Scientist: What kind of surface does the binder cover on this target, the protein component of ribonuclease P from Candidatus Komeilibacteria?

Colleague: A mixed one. Helices, strands and loops all contribute, and greasy side chains, several of them aromatic, sit among many basic ones. Everything we can say about it is calculated: the structures are models, and each verdict on binding is a computed score, not a laboratory result.

Scientist: These are the two chains, starting with the target.

Target: MLPRDHRLRGDQQFKKLARYGRSFFGSAVHLKMVQSGQQQTRFAFVVSTKISKRAVVRNTIRRRMREIIRKELPQLKSGFDVLLIARPKAATLEYWELQGQIVELLNKARLFSS

Starting binder: DDEDEPPAIDVSIEFEGKTYLARAYIFKADPAAGSYAAIIDPIDSFDDLSEEERRRVMGPAAIRAVAEYSQ

Modelled complex:
């Protein structure tokens, strides 16, 4: 589970992300990000019923995405709001495949500190 | 712990005679005013569009999706 300081919440934050955010697309995940002016980078995760009508499947995908981000947090830049949207292929990937896609998107978005 | 996911609706985007399917995720933008915003995720590949072209089509698609959702 992500620390509370890294959880993206707030209607104004999603408005800013929708209006000004940049998108990076992978086959299983869509990453959208915007500079926030806050100290900590914050994350939200979307797994729609369009991906699966089964809550167990959606909760598994969401939990995996959170864990992948939690493990990468020490290596990420501060000051961003980030949305990760699962795409249908995410339901068919193994954990390490999903991890590889998210890490690639973080790199394309230049969210790694190094 | 299950949280409510944003509503999602499918929208069609037309550009230069070609139709692209996309999914619009709906977020509250201003709860006091009852306004919404949408974030577009492609269903079809948009790779034949430039980044600028994608931005030009996705903005209006987001507006249409909000209008449809609010109906």
């Amino acid at each position: 589970m992500l620390p509370r300081d890294h959880r993206l919440r707030g209607d104004q934050q999603f408005k800013k992300l929708a209006r000004y955010g940049r998108s990076f697309f992978g086959s299983a995940v869509h990453l959208k990000m915007v500079q926030s002016g806050q100290q900590q980078t914050r994350f939200a995760f979307v797994v729609s019923t369009k991906i699966s009508k089964r809550a167990v499947v959606r909760n598994t995908i969401r939990r995996r995405m959170r864990e992948i981000i939690r493990k990468e947090l020490p290596q990420l830049k501060s000051g961003f709001d980030v949305l990760l949207i699962a795409r249908p292929k995410a339901a068919t990937l193994e954990y390490w495949e999903l991890q590889g896609q998210i890490v690639e998107l973080l790199n394309k978005a230049r969210l790694f500190s190094s | 712990d299950d949280e409510d996911e944003p509503p999602a609706i499918d929208v069609s985007i037309e550009f230069e005679g070609k139709t692209y399917l996309a999914r619009a995720y709906i977020f509250k933008a201003d709860p006091a005013a009852g306004s919404y915003a949408a974030i577009i995720d492609p269903i079809d590949s948009f790779d034949d569009l430039s980044e600028e072209e994608r931005r030009r089509v996705m903005g209006p698609a987001a507006i249409r999706a909000v209008a449809e959702y609010s109906q």

Where do they meet in the starting model?

Colleague: The binder's Y25, F27 and I39, all on strands, cover greasy target residues: V46 and I85 under Y25, F14 and L83 under F27, L17 and A18 under I39. Around them, binder E5 pairs with target R62, and binder D41 pairs with R87. That design is the first parent sequence.

Scientist: The first step is E3I/K28Y, one replacement in the N-terminal loop and one on the second strand. What happens?

Colleague: Computed binding stays about level, so the parent sequence is kept. Binder E3 has no steady partner before, while I3 lies against target F14. K28 only grazes D11, and Y28 covers D11 and K15. But the whole pose shifts: E5 loses its hydrogen bond to the backbone of V47, and Y25 loses V46. My inference is that the new greasy and aromatic contacts are offset by those losses.

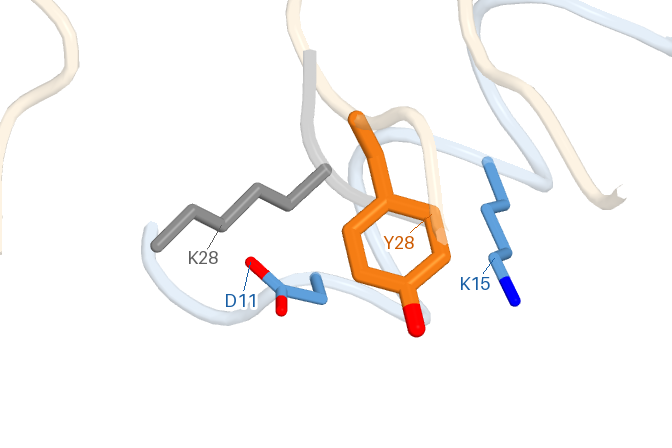
Close-up of K28Y, with the old side chain in gray, the new one in orange and target residues D11 and K15 in blue. In every panel, a dashed line is a polar contact in that particular model; only those that persist from model to model count as bonds in the text.

Scientist: Next is R23W/A29Q, both on the second strand.

Colleague: Computed binding goes down, and neither replacement is kept. W23 still covers target K50, as R23 does, and adds P88. A29 touches K15, but Q29 has no steady partner. Elsewhere the binder's P31 lets go of D11, and D41 no longer rests against H30 and R87. The extra tryptophan contact probably doesn't make up for that, though the pair can't tell us which replacement is responsible.

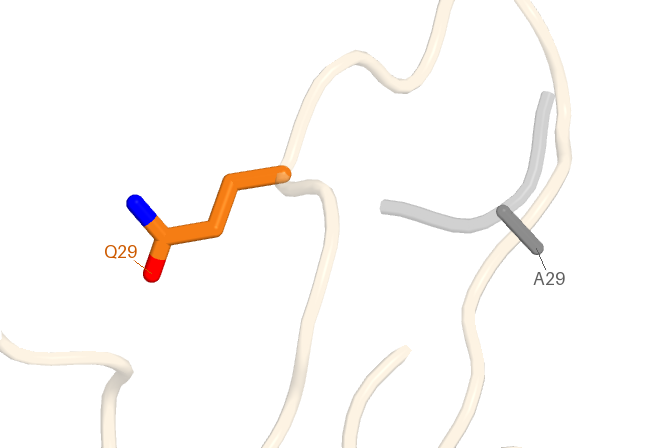
Close-up of A29Q, with the old binder laid onto the new pose and no target residue near enough to be drawn.

Scientist: What about D10P/A37W, on the first and third strands?

Colleague: It goes down again in the prediction, and the parent sequence stands. A37 is a small residue that just brushes target A18; W37 reaches F14, K15 and A18. D10 only grazes K50, and P10 doesn't touch the target steadily. Meanwhile F27 loses F14 and Y25 loses V46. A plausible reading is that the bulky W37 gains its contacts at the expense of the neighboring aromatics.

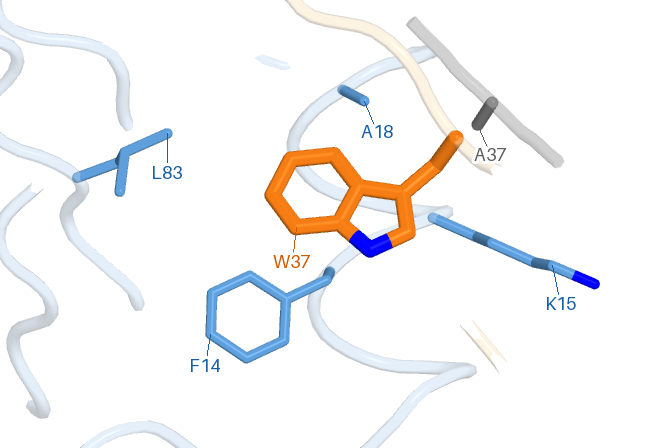
Close-up of A37W, with target residues F14, K15, A18 and L83.

Scientist: Then P6I/Y25I, one in the loop and one on the second strand. Both put in isoleucine.

Colleague: Computed binding drops, so neither goes forward. I6 does well on paper: it keeps V46, adds S48 and forms a backbone-to-backbone hydrogen bond with T49. Y25, however, covers V46, S48 and I85, and I25 keeps only S48. The binder's E5 also loses its salt bridge with R62. Isoleucine is smaller than tyrosine and has no ring, which likely leaves part of that greasy patch uncovered.

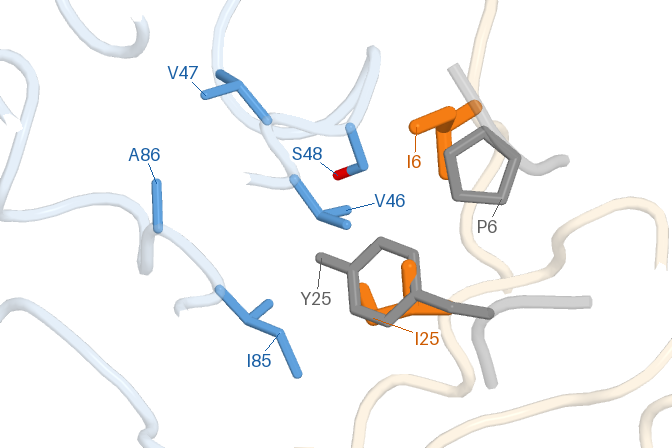
Close-up of Y25I and P6I, with target residues V46, V47, S48, I85 and A86.

Scientist: R23E/K28R reverses one charge on the second strand and keeps the other. Does the model mind?

Colleague: Hardly: computed binding is about unchanged, and the parent sequence remains. R23 lies against target K50, a basic residue like itself. E23 stays there and adds a hydrogen bond to S48, while R28 forms a salt bridge with D11. Against that, E5 loses the backbone of V47, A8 loses K50 and Y25 loses S48. The new polar contacts suit the charges on the target, but they seem only to balance what goes missing.

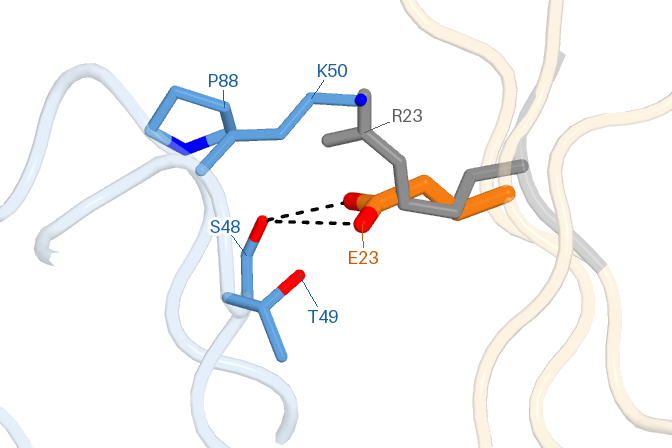
Close-up of R23E, with target residues S48, T49, K50 and P88.

Scientist: Now F27Y/I39E, on neighboring parts of the sheet that face the target.

Colleague: Computed binding falls a long way, and both are dropped. In the parent sequence F27 covers target F14 and L83, while I39 covers L17, A18 and the chain of K32. With the two replacements, the model no longer settles on a trustworthy arrangement, so there are no new contacts to read. Putting a charged E39 where a greasy side chain meets L17 and A18 is a likely problem, but the share due to Y27 is unknown.

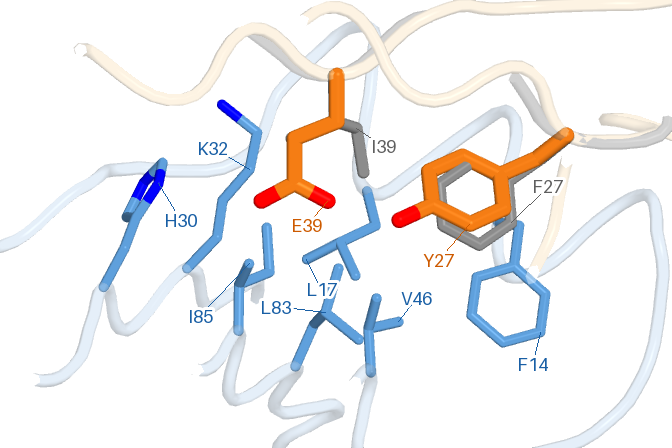
Close-up of I39E and F27Y, with the variant laid onto the earlier design's pose and target residues F14, L17, H30, K32, V46, L83 and I85.

Scientist: E5R/A37Y changes a loop acid into a base and adds a ring on the third strand.

Colleague: That brings a large fall in computed binding, and the parent sequence doesn't change. E5 pairs with target R62 and hydrogen-bonds to the backbone of V47. R5 loses both and sits near R58 and R62, so positive charge faces positive charge. Y37 does gain contact with K15. Repulsion at R5 is the simplest inference, although Y37 may also contribute.

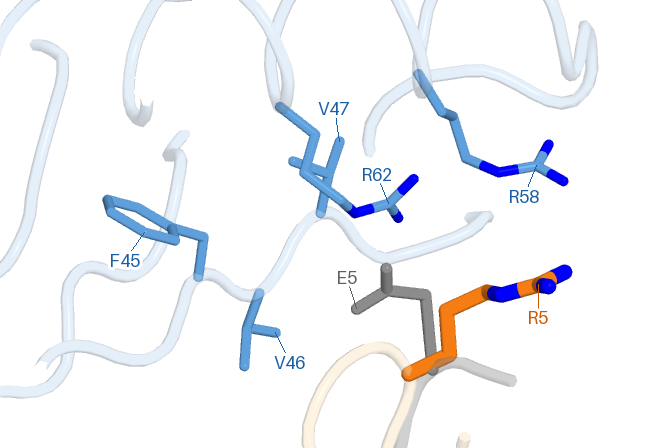
Close-up of E5R, with target residues F45, V46, V47, R58 and R62.

Scientist: And I40L/D41W, side by side on the third strand?

Colleague: Another large drop in the prediction, and neither is carried forward. D41 has a busy role: a hydrogen bond to target H30 and a salt bridge with R87. I40 only skims H30. The variant has no reliable predicted pose, so what W41 does is unclear. What is certain is that tryptophan carries no negative charge to offer R87, which may be why the arrangement fails.

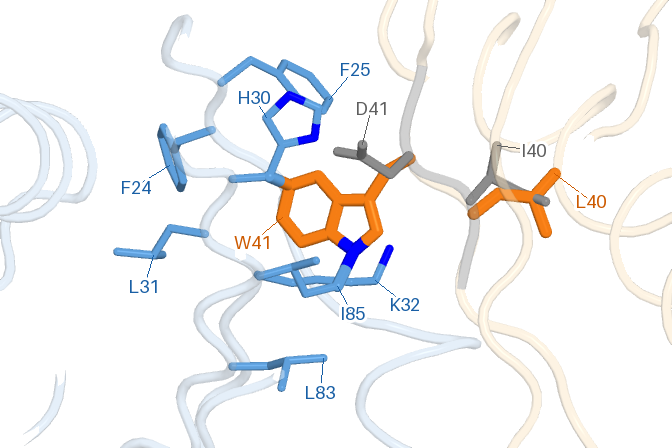
Close-up of D41W and I40L, with target residues F24, F25, H30, L31, K32, L83 and I85.

Scientist: F27L/I40A trims two side chains. How does that fare?

Colleague: Worse: computed binding goes down, and the parent sequence stays. L27 still meets target F14 but gives up L83, and A40 loses even the light touch on H30. The binder's E5 and D10 pick up salt bridges with R58 and K50, yet E5 loses the backbone of V47 and P31 loses D11. Leucine is greasy but lacks the flat ring of phenylalanine, so it probably covers less here.

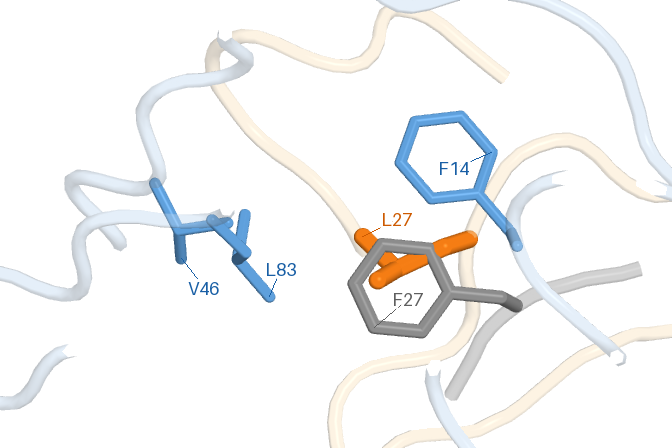
Close-up of F27L, with target residues F14, V46 and L83.

Scientist: Next comes P31K/I39N, in a loop and on the third strand.

Colleague: Computed binding goes down, and both are left behind. K31 stays by target D11 and adds a hydrogen bond from its backbone. N39 hydrogen-bonds to K32 and to the backbone of A18, and it touches A18 and L83, but contact with L17 is gone. So the polar residue finds partners and the score still falls. Perhaps those bonds don't repay the loss of a greasy side chain.

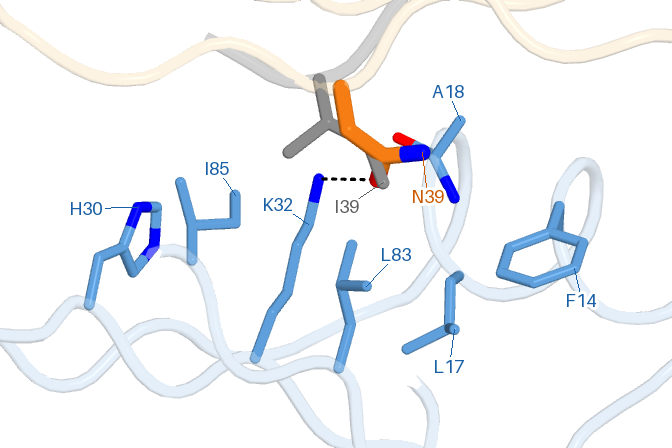
Close-up of I39N, with target residues F14, L17, A18, H30, K32, L83 and I85.

Scientist: E3L/F27Y brings tyrosine back at 27, this time with a greasy residue in the N-terminal loop.

Colleague: The computed binding is lower again, and the parent sequence holds. L3 gains target F14, which E3 doesn't touch. Y27 keeps F14 but loses L83, while elsewhere Y25 loses V46 and E5 loses the backbone of V47. Tyrosine's hydroxyl is polar and may be unwelcome beside L83, though L3 changes at the same time.

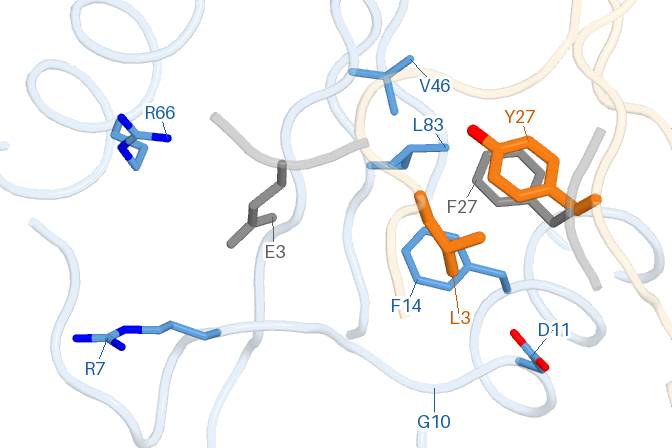
Close-up of F27Y and E3L, with target residues R7, G10, D11, F14, V46, R66 and L83.

Scientist: Y25W/P31K swaps one aromatic for a larger one and puts lysine in the loop again.

Colleague: Computed binding falls sharply, and neither is adopted. Surprisingly, W25 covers the same target residues as Y25: V46, S48 and I85. K31 keeps only a backbone hydrogen bond to D11. The binder's E5, A8 and D41 lose the V47 backbone, K50 and H30 in turn. Tryptophan's extra size may disturb the surroundings, but the contacts don't account for so large a drop.

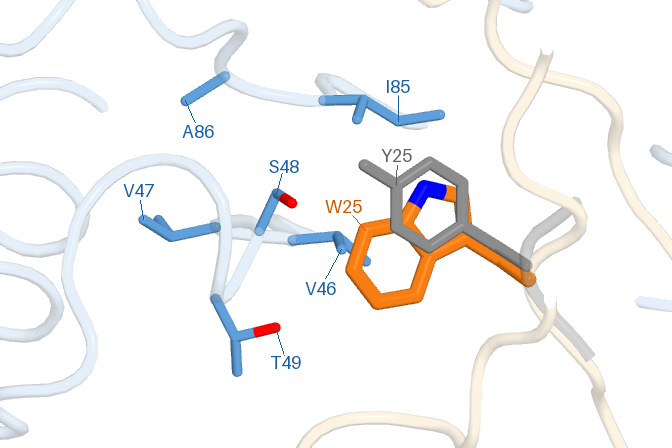
Close-up of Y25W, with target residues V46, V47, S48, T49, I85 and A86.

Scientist: E3T/E5D makes two small changes in the N-terminal loop.

Colleague: Computed binding goes up, and both replacements are carried forward into a new parent sequence. The contacts barely explain it. T3 has no steady partner, just like E3. D5 does everything E5 does: it touches target V47, hydrogen-bonds to its backbone and pairs with R62. The acid is shorter, but its charge is unchanged. Which replacement helps, and why, stays open.

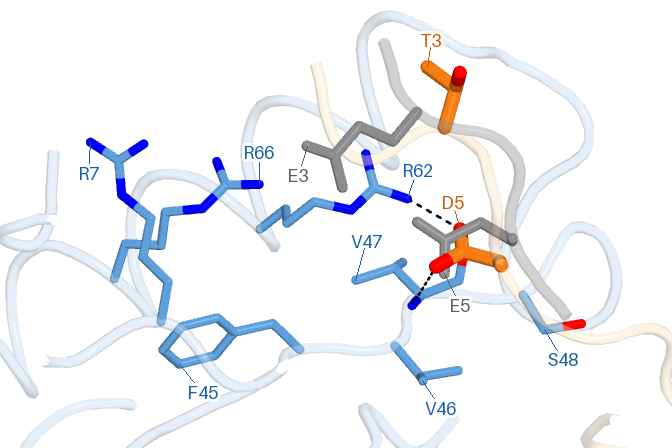
Close-up of E5D and E3T, with target residues R7, F45, V46, V47, S48, R62 and R66.

Scientist: Starting from that parent, D2E/D5E lengthens two acids, and so restores E5.

Colleague: No real change in computed binding, so D2 and D5 stay. D2 pairs with target R66, whereas E2 pairs with R9. E5 gives up V47 and pairs with both R58 and R62. The neighboring D4 then bonds backbone-to-backbone with V47 and pairs with R62 itself. With so many arginines nearby, the acids can probably trade partners at little cost.

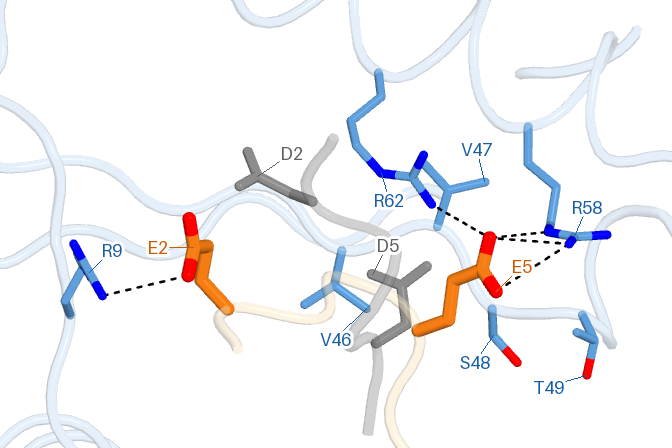
Close-up of D5E and D2E, with target residues R9, V46, V47, S48, T49, R58 and R62.

Scientist: F27V/I40A resembles the earlier trimming, with valine instead of leucine.

Colleague: Here computed binding plunges, and the parent sequence is untouched. F27 again starts out against target F14 and L83, and I40 grazes F25 and H30. The variant gives no dependable pose, so its contacts can't be read. Valine is smaller than leucine and has no ring, and that probably leaves too little to fill the site, although A40 is also present.

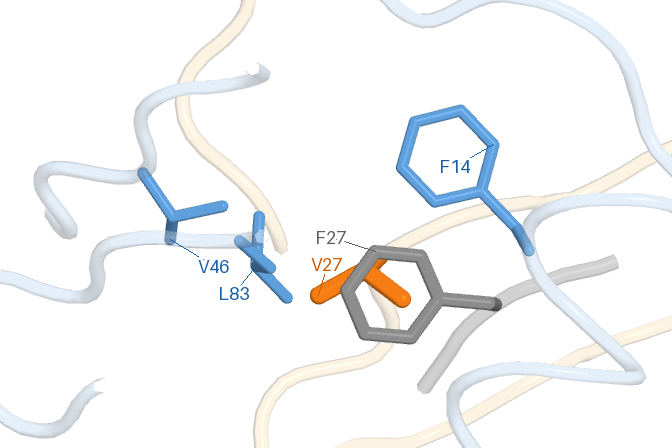
Close-up of F27V, with target residues F14, V46 and L83.

Scientist: What does Y25F/D30L do? One loses a hydroxyl, the other a charge.

Colleague: It lowers computed binding, and neither is kept. F25 holds all three of tyrosine's neighbors, target V46, S48 and I85. L30 gains D11, which D30 doesn't touch. But A29 loses a backbone hydrogen bond to Q12, and P31 loses D11. A greasy leucine next to a charged aspartate is a poor match, which may be part of the reason; the loss of tyrosine's hydroxyl can't be judged separately.

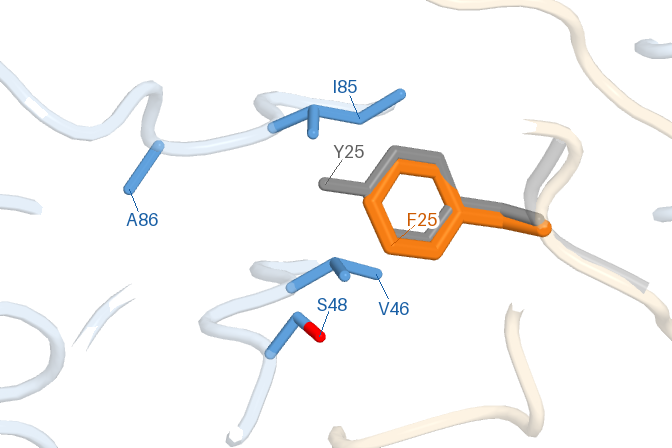
Close-up of Y25F, with target residues V46, S48, I85 and A86.

Scientist: A37M/E51R puts a longer greasy chain on the third strand and a base on the helix.

Colleague: Computed binding drops by a large margin, and the parent sequence stays. M37 gains fuller contact with target A18 and R19. E51 forms a salt bridge with R22, while R51 puts a second positive charge beside it. The binder's A29 also loses its bond to Q12. Swapping attraction for repulsion at R22 is the likeliest cause, without clearing M37.

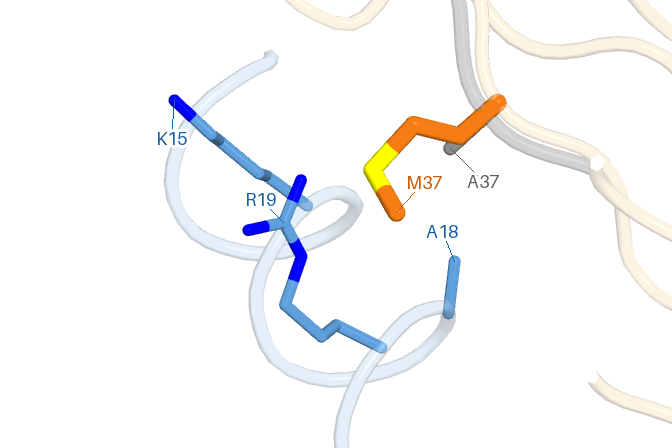
Close-up of A37M, with target residues K15, A18 and R19.

Scientist: And D2P/P31S, which removes a proline from one loop and adds one to another?

Colleague: Computed binding goes up, and both join the parent sequence. P2 gives up the salt bridge between D2 and target R66. S31 hydrogen-bonds to D11 through both its side chain and its backbone, where P31 only leans on it. Around them, T3 now meets F14 and D4 reaches V47 and R62, while D5 loses its pairing with R62. Serine's small polar side chain suits an acidic neighbor, but P2 may deserve some of the credit.

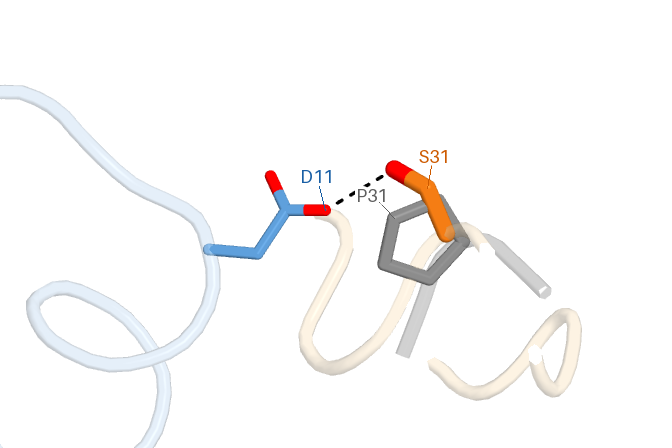
Close-up of P31S, with target residue D11.

Scientist: Which design is the overall best, then?

Colleague: The one carrying D2P, E3T, E5D and P31S, which has higher computed binding than the starting binder.

Final binder: DPTDDPPAIDVSIEFEGKTYLARAYIFKADSAAGSYAAIIDPIDSFDDLSEEERRRVMGPAAIRAVAEYSQ

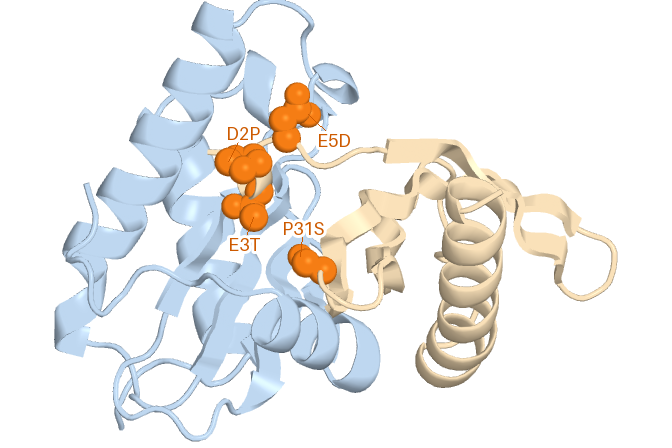
The whole final complex, with the target in pale blue, the binder in pale orange and the side chains that differ from the start as orange spheres.

Scientist: What does this target want from a binder?

Colleague: The predictions favor a greasy, partly aromatic center with acids around it. Phenylalanine at 27 serves target F14 well: tyrosine, leucine and valine there all come with lower computed binding. Tyrosine at 25 covers V46, S48 and I85, and isoleucine, tryptophan and phenylalanine all do worse. Isoleucine at 39 suits L17 and A18 better than glutamate or asparagine. Every one of those tests includes a second replacement, so the pattern is firmer than any single case.

Scientist: And the charged positions?

Colleague: Keep acids facing the target's arginines. In the final model D1 pairs with R9, D4 with R62 and R66, D41 with R87, and E51 with R22. Position 5 accepts aspartate or glutamate, but arginine there coincides with a large drop, as does arginine at 51. Tryptophan at 41 does too, though its partner change blurs the lesson.

Scientist: What else should a designer avoid, and where is there freedom?

Colleague: Leave alanine at 37, since tryptophan, tyrosine and methionine all gain contacts there yet appear in losing pairs. By D11, a small polar serine at 31 looks better than lysine, again judging from pairs. Positions 23 and 28 seem more forgiving: R23E/K28R costs nothing in the prediction. Above all, don't just count new contacts. Several replacements here gain a neighbor while computed binding falls, often as contacts elsewhere are lost.